User: The target is a glyoxalase/bleomycin resistance/dioxygenase family protein from Eubacteriales: MKITGFNPAIHTSDVESVLHLFEDLGFQQRHERDGLASESVDDTVEAVIRLKNEDGFALDIVKANGFPRDVTILRINVDDFDEAYKLFEERGFRNCMGEGNLIVSPYIKGARMESPSGFGIMLMQHLKG

The starting design is an 88-residue minibinder: GKRTAEEIIAEYSGYVDQAIEILKEQNPDFDEKEEKKARKKAKKAVKYIAKAELAEDEEERNDYADQAGFTYGGNLFQKVMQLVIENN

The two are predicted to dock like this:
Amino acid sequence: MKITGFNPAIHTSDVESVLHLFEDLGFQQRHERDGLASESVDDTVEAVIRLKNEDGFALDIVKANGFPRDVTILRINVDDFDEAYKLFEERGFRNCMGEGNLIVSPYIKGARMESPSGFGIMLMQHLKG
Amino acid sequence: GKRTAEEIIAEYSGYVDQAIEILKEQNPDFDEKEEKKARKKAKKAVKYIAKAELAEDEEERNDYADQAGFTYGGNLFQKVMQLVIENN
Repeated sequence: MKITGFNPAIHTSDVESVLHLFEDLGFQQRHERDGLASESVDDTVEAVIRLKNEDGFALDIVKANGFPRDVTILRINVDDFDEAYKLFEERGFRNCMGEGNLIVSPYIKGARMESPSGFGIMLMQHLKG
Repeated sequence: GKRTAEEIIAEYSGYVDQAIEILKEQNPDFDEKEEKKARKKAKKAVKYIAKAELAEDEEERNDYADQAGFTYGGNLFQKVMQLVIENN
């Protein structure tokens, strides 16, 4: 399999402060911010802002509730989710959404994975639909 | 032609109704409070699916599809997507 995307995803309760910093560093939102105003049910991510600069470096800002402090994970996109998922499990990563629970749709395959020592990866594959 | 957001939302809302009935049959503890919470969450996910289907740019489509999948979690979303896949 190949890595098709790689960027940090900053989980924070204070999106405005993080967004302001990265905009000052030359990053721009890829979409209008109106999607950030949506509310969510407890224990879920409320919204994701995706940013990119002129050189193509990307990051996500994720509004997340209930964390005692901000957490940055990696978003890793691949061209073969099933192969990558097996490799991650062989290396001791576990599915944070519960064993065997995947995000599956005509558009994506995905799982939140965590190493034995607690560093997090959002593993994803985009499908043509 | 190209479907409107309202037409896409109506189609997926039908799948939500079917998925809710399946969850009620499989889980006696899936009460009215849980259904209300699940429907609120599904409404957000369906909005983002409609945006993904209408997006002309691959990067934008992928971003909206990620929002739907990432924001909408749990058993209802899985059932909805299973129904969508089964009816393709």

Where do they meet?

Expert: Binder helices 2, 3 and 4 lie against the target's strands and neighboring loops. There the target offers polar Arg30, His31, Arg50 and His126, hydrophobic Val48, Ile103, Ile108, Met122 and Met124, and the Ser105–Tyr107 stretch. All structures and outcomes here come from computer prediction, with nothing measured.

User: The first binder mutant changes glycine 69 to leucine and glutamine 78 to asparagine. What happens?

Expert: Gly69, in helix 3, grazes target Ile103 and Ile108, while Gln78, in helix 4, hydrogen-bonds to the target's Leu102 backbone. The mutant outperforms the start in silico and becomes the current lead. The binder shifts, Leu69 rests against Ile108, and Asn78 has no lasting contact. Leucine plausibly fills a hydrophobic gap, though neither mutation is tested alone.

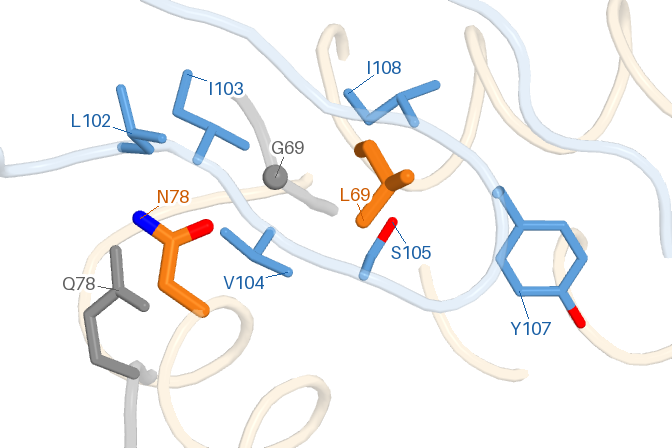
Glycine 69 to leucine and glutamine 78 to asparagine near target Leu102, Ile103 and Ile108, with old side chains gray, new ones orange and the target blue. Dashes in these pictures mark polar contacts in a single prediction; the text goes by what most predictions agree on, which may be fewer bonds.

User: What about isoleucine 49 to glutamine with methionine 81 to asparagine?

Expert: Ile49, in helix 2, touches target Tyr107, and Met81, in helix 4, touches target Ser105 and Pro106. The mutant scores about level with the current lead, which stays. Only the Ser105 contact survives, but new hydrophobic contacts elsewhere may compensate.

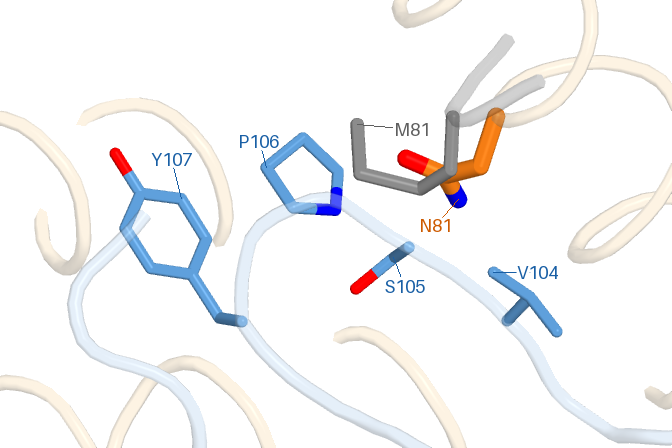
Methionine 81 to asparagine beside target Ser105 and Pro106.

User: Lysine 37 to leucine and aspartate 66 to lysine?

Expert: Lys37, in helix 2, skims target Asp42 and Thr44. Asp66, in helix 3, forms a salt bridge with target Arg50 and a hydrogen bond with His126. This mutant is expected to be a far weaker binder and has no reliable placement. Putting a positive charge beside Arg50 is the likely problem.

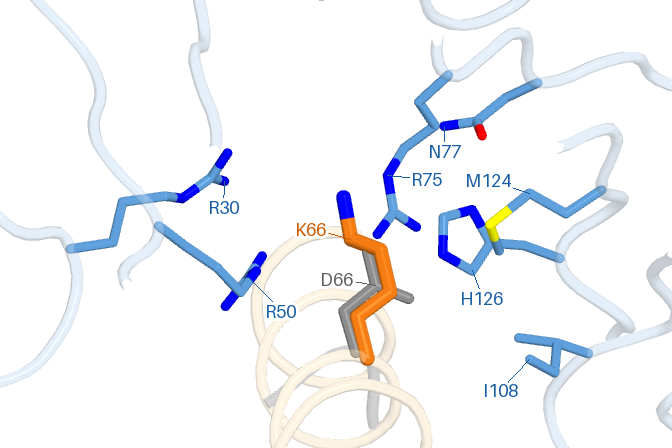
Aspartate 66 to lysine, overlaid on the current lead's pose, near target Arg50 and His126.

User: Phenylalanine 70 to glutamate and threonine 71 to serine?

Expert: In helix 3, Phe70 lies against target Arg75, Ile108, Met122 and Met124, and Thr71 hydrogen-bonds to the target's Val48 backbone. The pair is predicted to weaken binding greatly. Glu70 reaches only Val48, and Ser71 loses the bond. A carboxylate probably replaces a broad nonpolar ring poorly.

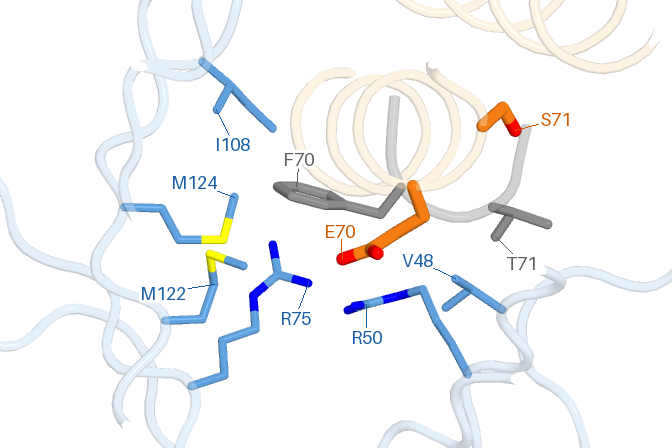
Phenylalanine 70 to glutamate and threonine 71 to serine near target Val48, Arg75 and Met122.

User: Lysine 40 to histidine and phenylalanine 70 to leucine?

Expert: Lys40, in helix 2, brushes target Ser40, while Phe70 covers that same patch. The mutant scores below the current lead. His40 makes no regular contact and Leu70 touches only target Val48, suggesting that hydrophobicity cannot replace the ring's reach.

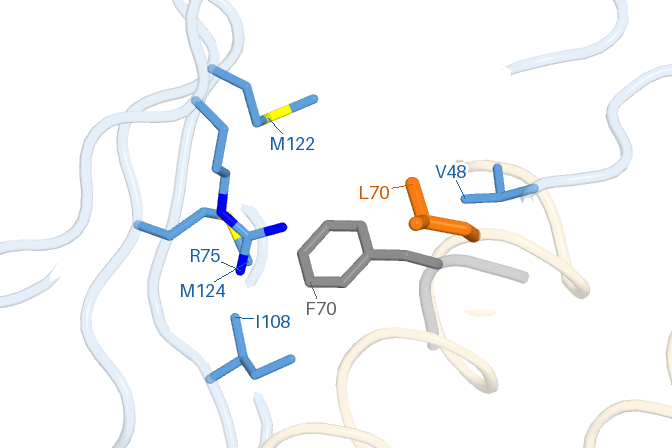
Phenylalanine 70 to leucine near target Val48, Ile108 and Met122.

User: Lysine 41 to proline and alanine 52 to glycine?

Expert: In helix 2, Lys41 touches target Val45 and Ala52 grazes target Tyr107. The mutant underperforms badly in silico. The binder moves, Pro41 just skims target Glu46, and Gly52 loses contact. Both new residues tend to destabilize helices, which may explain it.

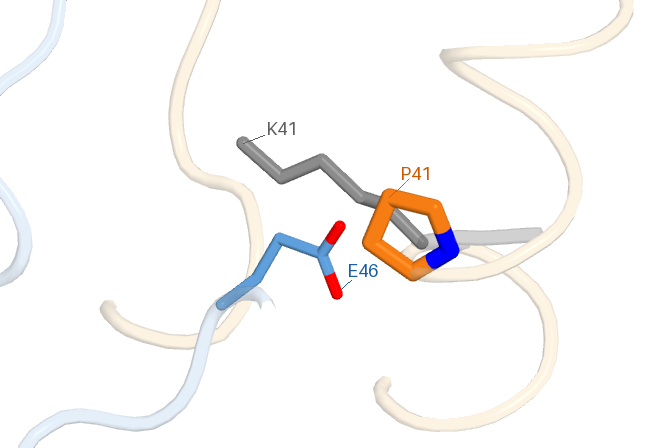
Lysine 41 to proline near target Glu46, with the old binder overlaid on the new pose.

User: Lysine 37 to valine and leucine 69 to lysine?

Expert: Lys37 lightly touches target Asp42 and Thr44, and Leu69 sits on target Ile108. Predicted binding is much weaker, with no dependable arrangement. Burying a charge against Ile108 would probably be costly.

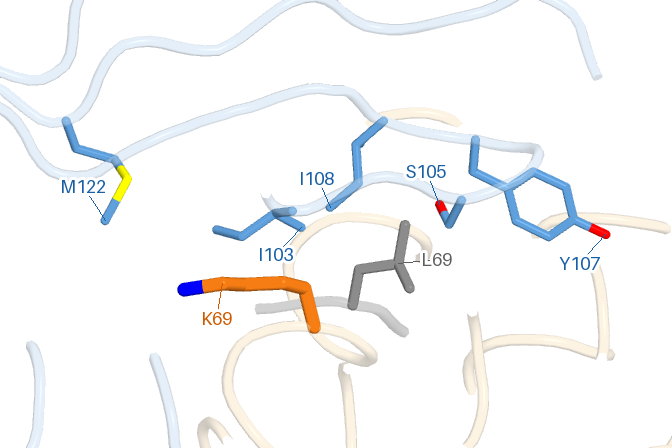
Leucine 69 to lysine near target Ile103 and Ile108.

User: Isoleucine 49 to alanine and isoleucine 85 to lysine?

Expert: Ile49 meets target Tyr107, and Ile85, in helix 4, spans target Val104 to Pro106. The mutant is expected to be a weaker binder. It shifts, and both positions lose contact. Since replacing Ile49 was tolerated earlier, Ile85 may be the greater loss.

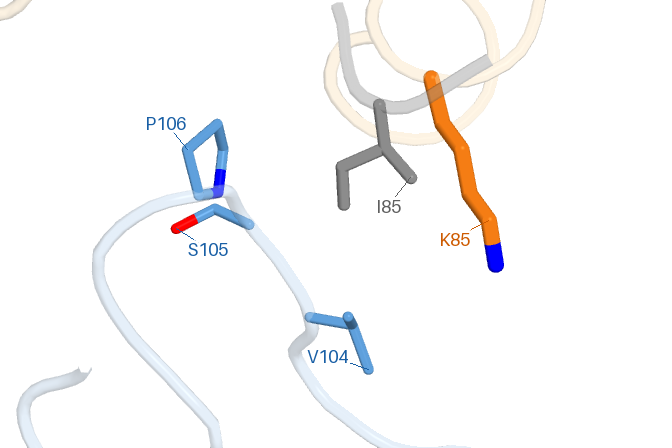
Isoleucine 85 to lysine beside target Val104, Ser105 and Pro106.

User: Arginine 61 to valine and methionine 81 to valine?

Expert: Arg61, in helix 3, touches target Tyr107 and Lys128 and hydrogen-bonds to the Leu127 backbone. Met81 meets target Ser105 and Pro106. The mutant scores far below the current lead, and its position is uncertain. Valine lacks arginine's reach and hydrogen bonding, a plausible cause.

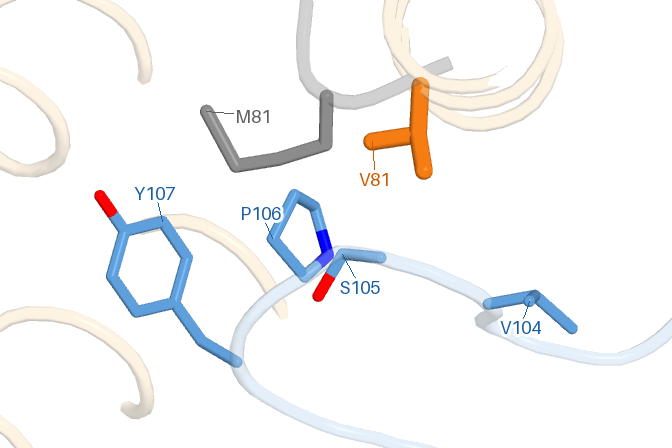
Methionine 81 to valine beside target Ser105 and Pro106.

User: Glutamate 53 to isoleucine and arginine 61 to phenylalanine?

Expert: Glu53, in helix 2, hydrogen-bonds to target Tyr107, and Arg61 to the target's Leu127 backbone. These mutations are predicted to weaken binding sharply, leaving no trustworthy complex. Neither new side chain can hydrogen-bond, which may be why.

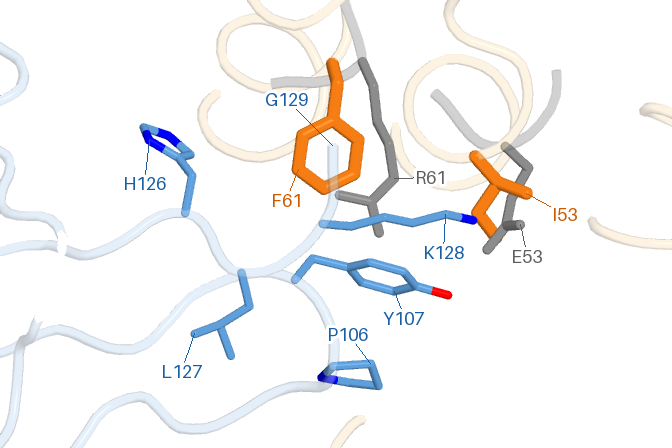
Arginine 61 to phenylalanine and glutamate 53 to isoleucine near target Tyr107 and Leu127.

User: Aspartate 63 to threonine and isoleucine 85 to phenylalanine?

Expert: Asp63, in helix 3, forms salt bridges with target Arg30 and Arg50 and hydrogen-bonds to His31. Ile85 spans target Val104 to Pro106. The mutant greatly underperforms in silico. The binder shifts and Phe85 loses Pro106. Thr63 keeps His31 but neither salt bridge, so the missing charge probably matters.

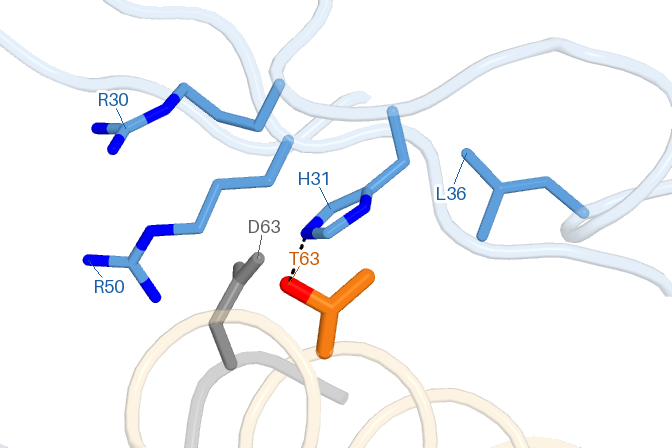
Aspartate 63 to threonine among target Arg30, His31 and Arg50.

User: Arginine 61 to glutamine and phenylalanine 70 to glutamine?

Expert: Arg61 reaches target Tyr107, Leu127 and Lys128, while Phe70 covers the patch around target Met122. A much weaker binder is expected, with no convincing placement. Two large side chains with broad contacts go at once, so either could be responsible.

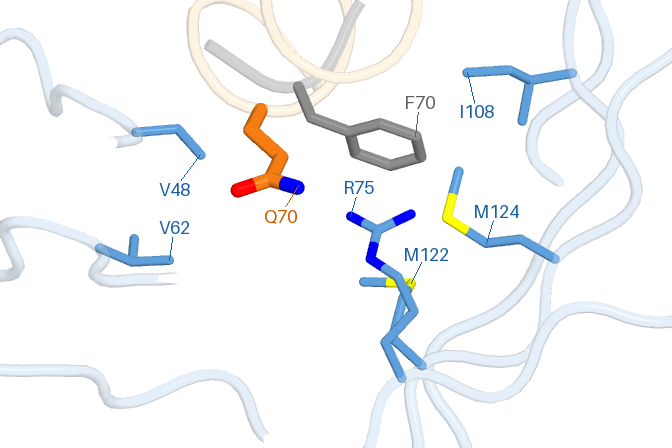
Phenylalanine 70 to glutamine near target Arg75, Ile108 and Met122.

User: Lysine 37 to arginine and isoleucine 49 to valine?

Expert: Lys37 skims target Asp42 and Thr44, and Ile49 touches target Tyr107. The mutant scores below the current lead. The binder shifts, Arg37 finds no regular partner, and Val49 only grazes Tyr107. These small losses do not clearly explain the result.

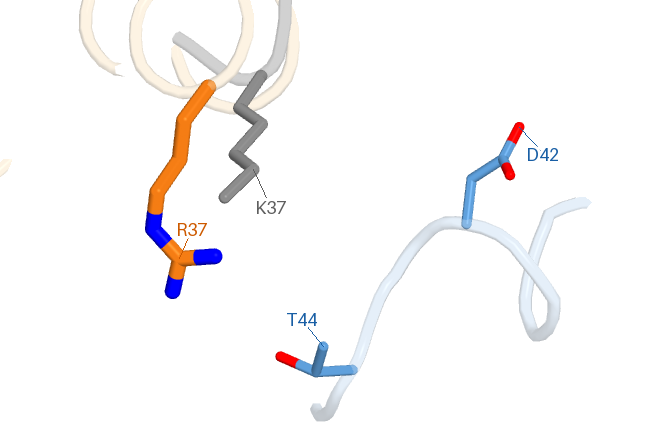
Lysine 37 to arginine near target Asp42 and Thr44.

User: Phenylalanine 70 to aspartate and isoleucine 85 to alanine?

Expert: Phe70 covers target Arg75, Ile108, Met122 and Met124, and Ile85 spans target Val104 to Pro106. The pair is predicted to weaken binding severely. In a shifted pose, Ala85 loses contact, while Asp70 touches target Val48 and forms a salt bridge with Arg50. That bridge apparently cannot repay the lost nonpolar contact.

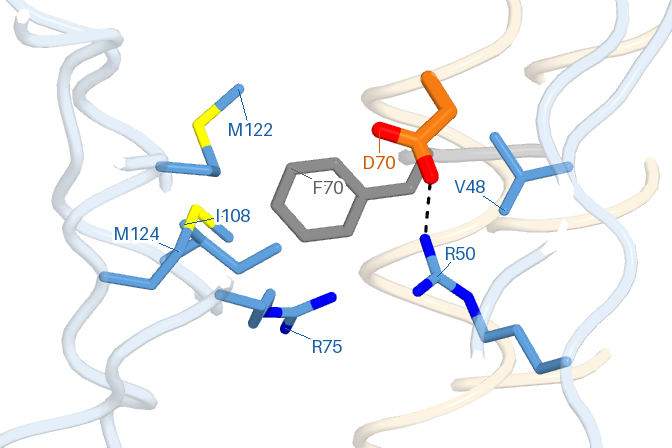
Phenylalanine 70 to aspartate near target Val48, Arg50 and Met122.

User: Phenylalanine 77 to tyrosine and lysine 79 to leucine?

Expert: Neither helix 4 residue touches the target consistently. The mutant is expected to be a stronger binder and becomes the current lead. Tyr77 lies against target Ile103 and Ser105 and hydrogen-bonds to Ser105. Its hydroxyl is the likelier contributor, since Leu79 stays off the interface.

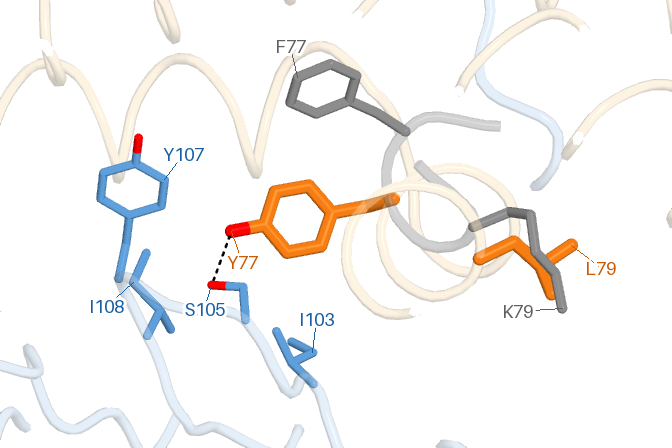
Phenylalanine 77 to tyrosine and lysine 79 to leucine near target Ile103 and Ser105.

User: Alanine 65 to leucine and phenylalanine 70 to leucine?

Expert: Ala65, in helix 3, touches target Tyr107, and Phe70 now meets target Val48, Arg50 and Arg75. The mutant scores far below the current lead. Leu70 keeps only Val48. Leu65 still touches Tyr107, but binder Arg61 no longer does, so crowding may compound the loss of the ring.

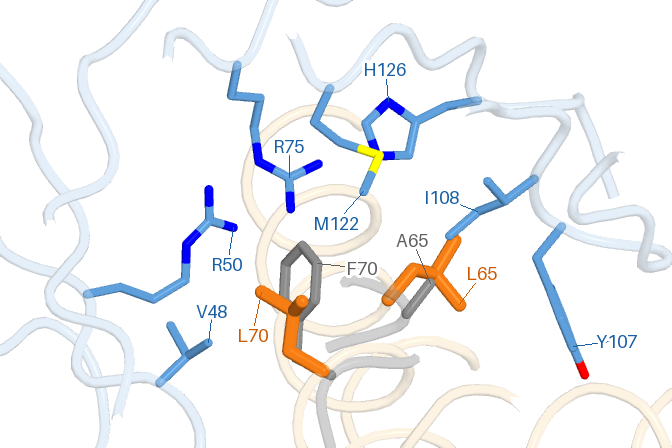
Phenylalanine 70 to leucine and alanine 65 to leucine near target Val48, Arg75 and Tyr107.

User: Glutamate 34 to alanine and tyrosine 72 to leucine?

Expert: Glu34, in helix 2, sits near the similarly charged target Asp43, while Tyr72, in helix 3, has no regular target contact. The mutant outperforms in silico and takes over as the current lead. Neither new residue engages the target, so relief of charge repulsion is a plausible reason.

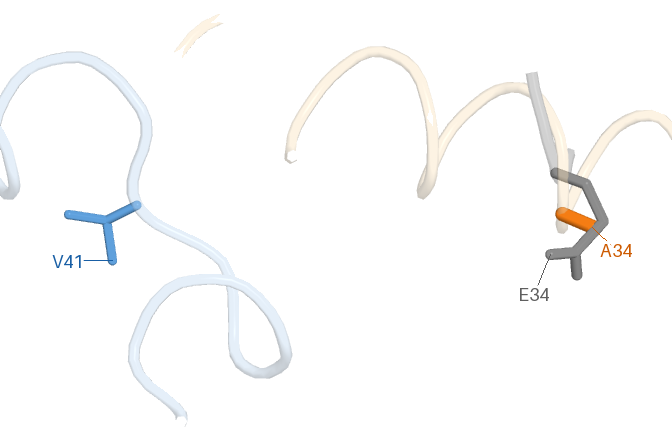
Glutamate 34 to alanine near target Val41.

User: Glutamine 67 to methionine and methionine 81 to phenylalanine?

Expert: Gln67, in helix 3, hydrogen-bonds to the target's Val48 backbone, and Met81 now touches target Ser105 and Tyr107. The pair is predicted to strengthen binding and is carried forward. Met67 lies along target His31 and Arg50, and Phe81 spans Ser105, Pro106 and Tyr107. Broader nonpolar contact probably outweighs the lost polar bonds.

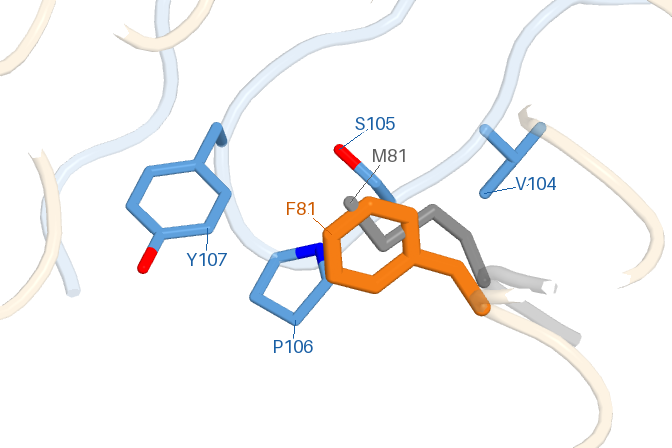
Methionine 81 to phenylalanine beside target Ser105, Pro106 and Tyr107.

User: Glutamate 56 to aspartate and leucine 83 to valine?

Expert: Neither Glu56, in a loop, nor Leu83, in helix 4, contacts the target consistently. The mutant scores about the same, so the current lead stays. Both conservative replacements also remain off the interface, which probably explains it.

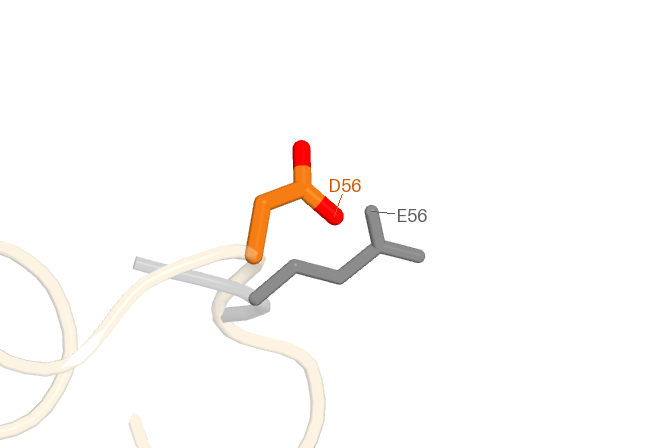
Glutamate 56 to aspartate, with no target residue close enough to draw.

User: Which design is best overall?

Expert: The one carrying Ala34, Met67, Leu69, Leu72, Tyr77, Asn78, Leu79 and Phe81. It scores far above the start, with a confidently predicted interface: GKRTAEEIIAEYSGYVDQAIEILKEQNPDFDEKAEKKARKKAKKAVKYIAKAELAEDEEERNDYADMALFTLGGNLYNLVFQLVIENN

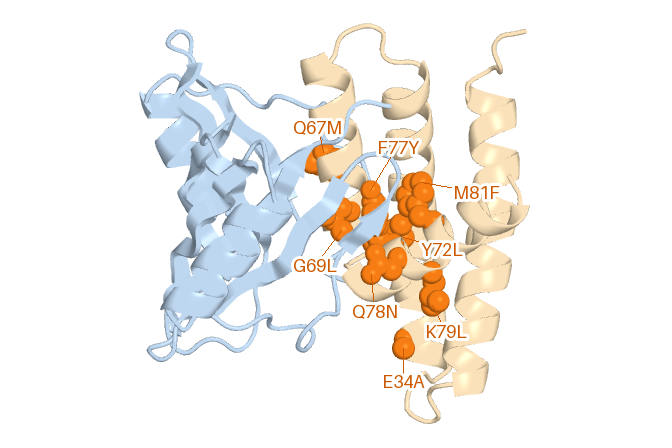
The final complex, with the target pale blue, the binder pale orange and side chains that differ from the start as orange spheres.

User: What does this target want from a binder?

Expert: Mutations always come in pairs, so individual roles are inferred. On helix 3, the predictions favor acidic Asp63 and Asp66 facing the target's Arg30, His31, Arg50 and His126 cluster, and long Arg61 reaching target Tyr107 and the Leu127 backbone. They favor nonpolar Met67 along target His31 and Arg50, Leu69 against Ile103 and Ile108, and aromatic Phe70 over Val48, Arg75 and Met124. On helix 4, they favor Tyr77 bonding to target Ser105 and Phe81 covering Ser105 to Tyr107, with Asn78 ending up bonded to the Leu102 and Val104 backbone.

They disfavor lysine at binder positions 66 or 69, losing the charge at 63, replacing Arg61 or Phe70, and helix breakers in helix 2. More tentatively, they favor keeping Ala65 small, retaining Ile85, and avoiding an acid near target Asp43.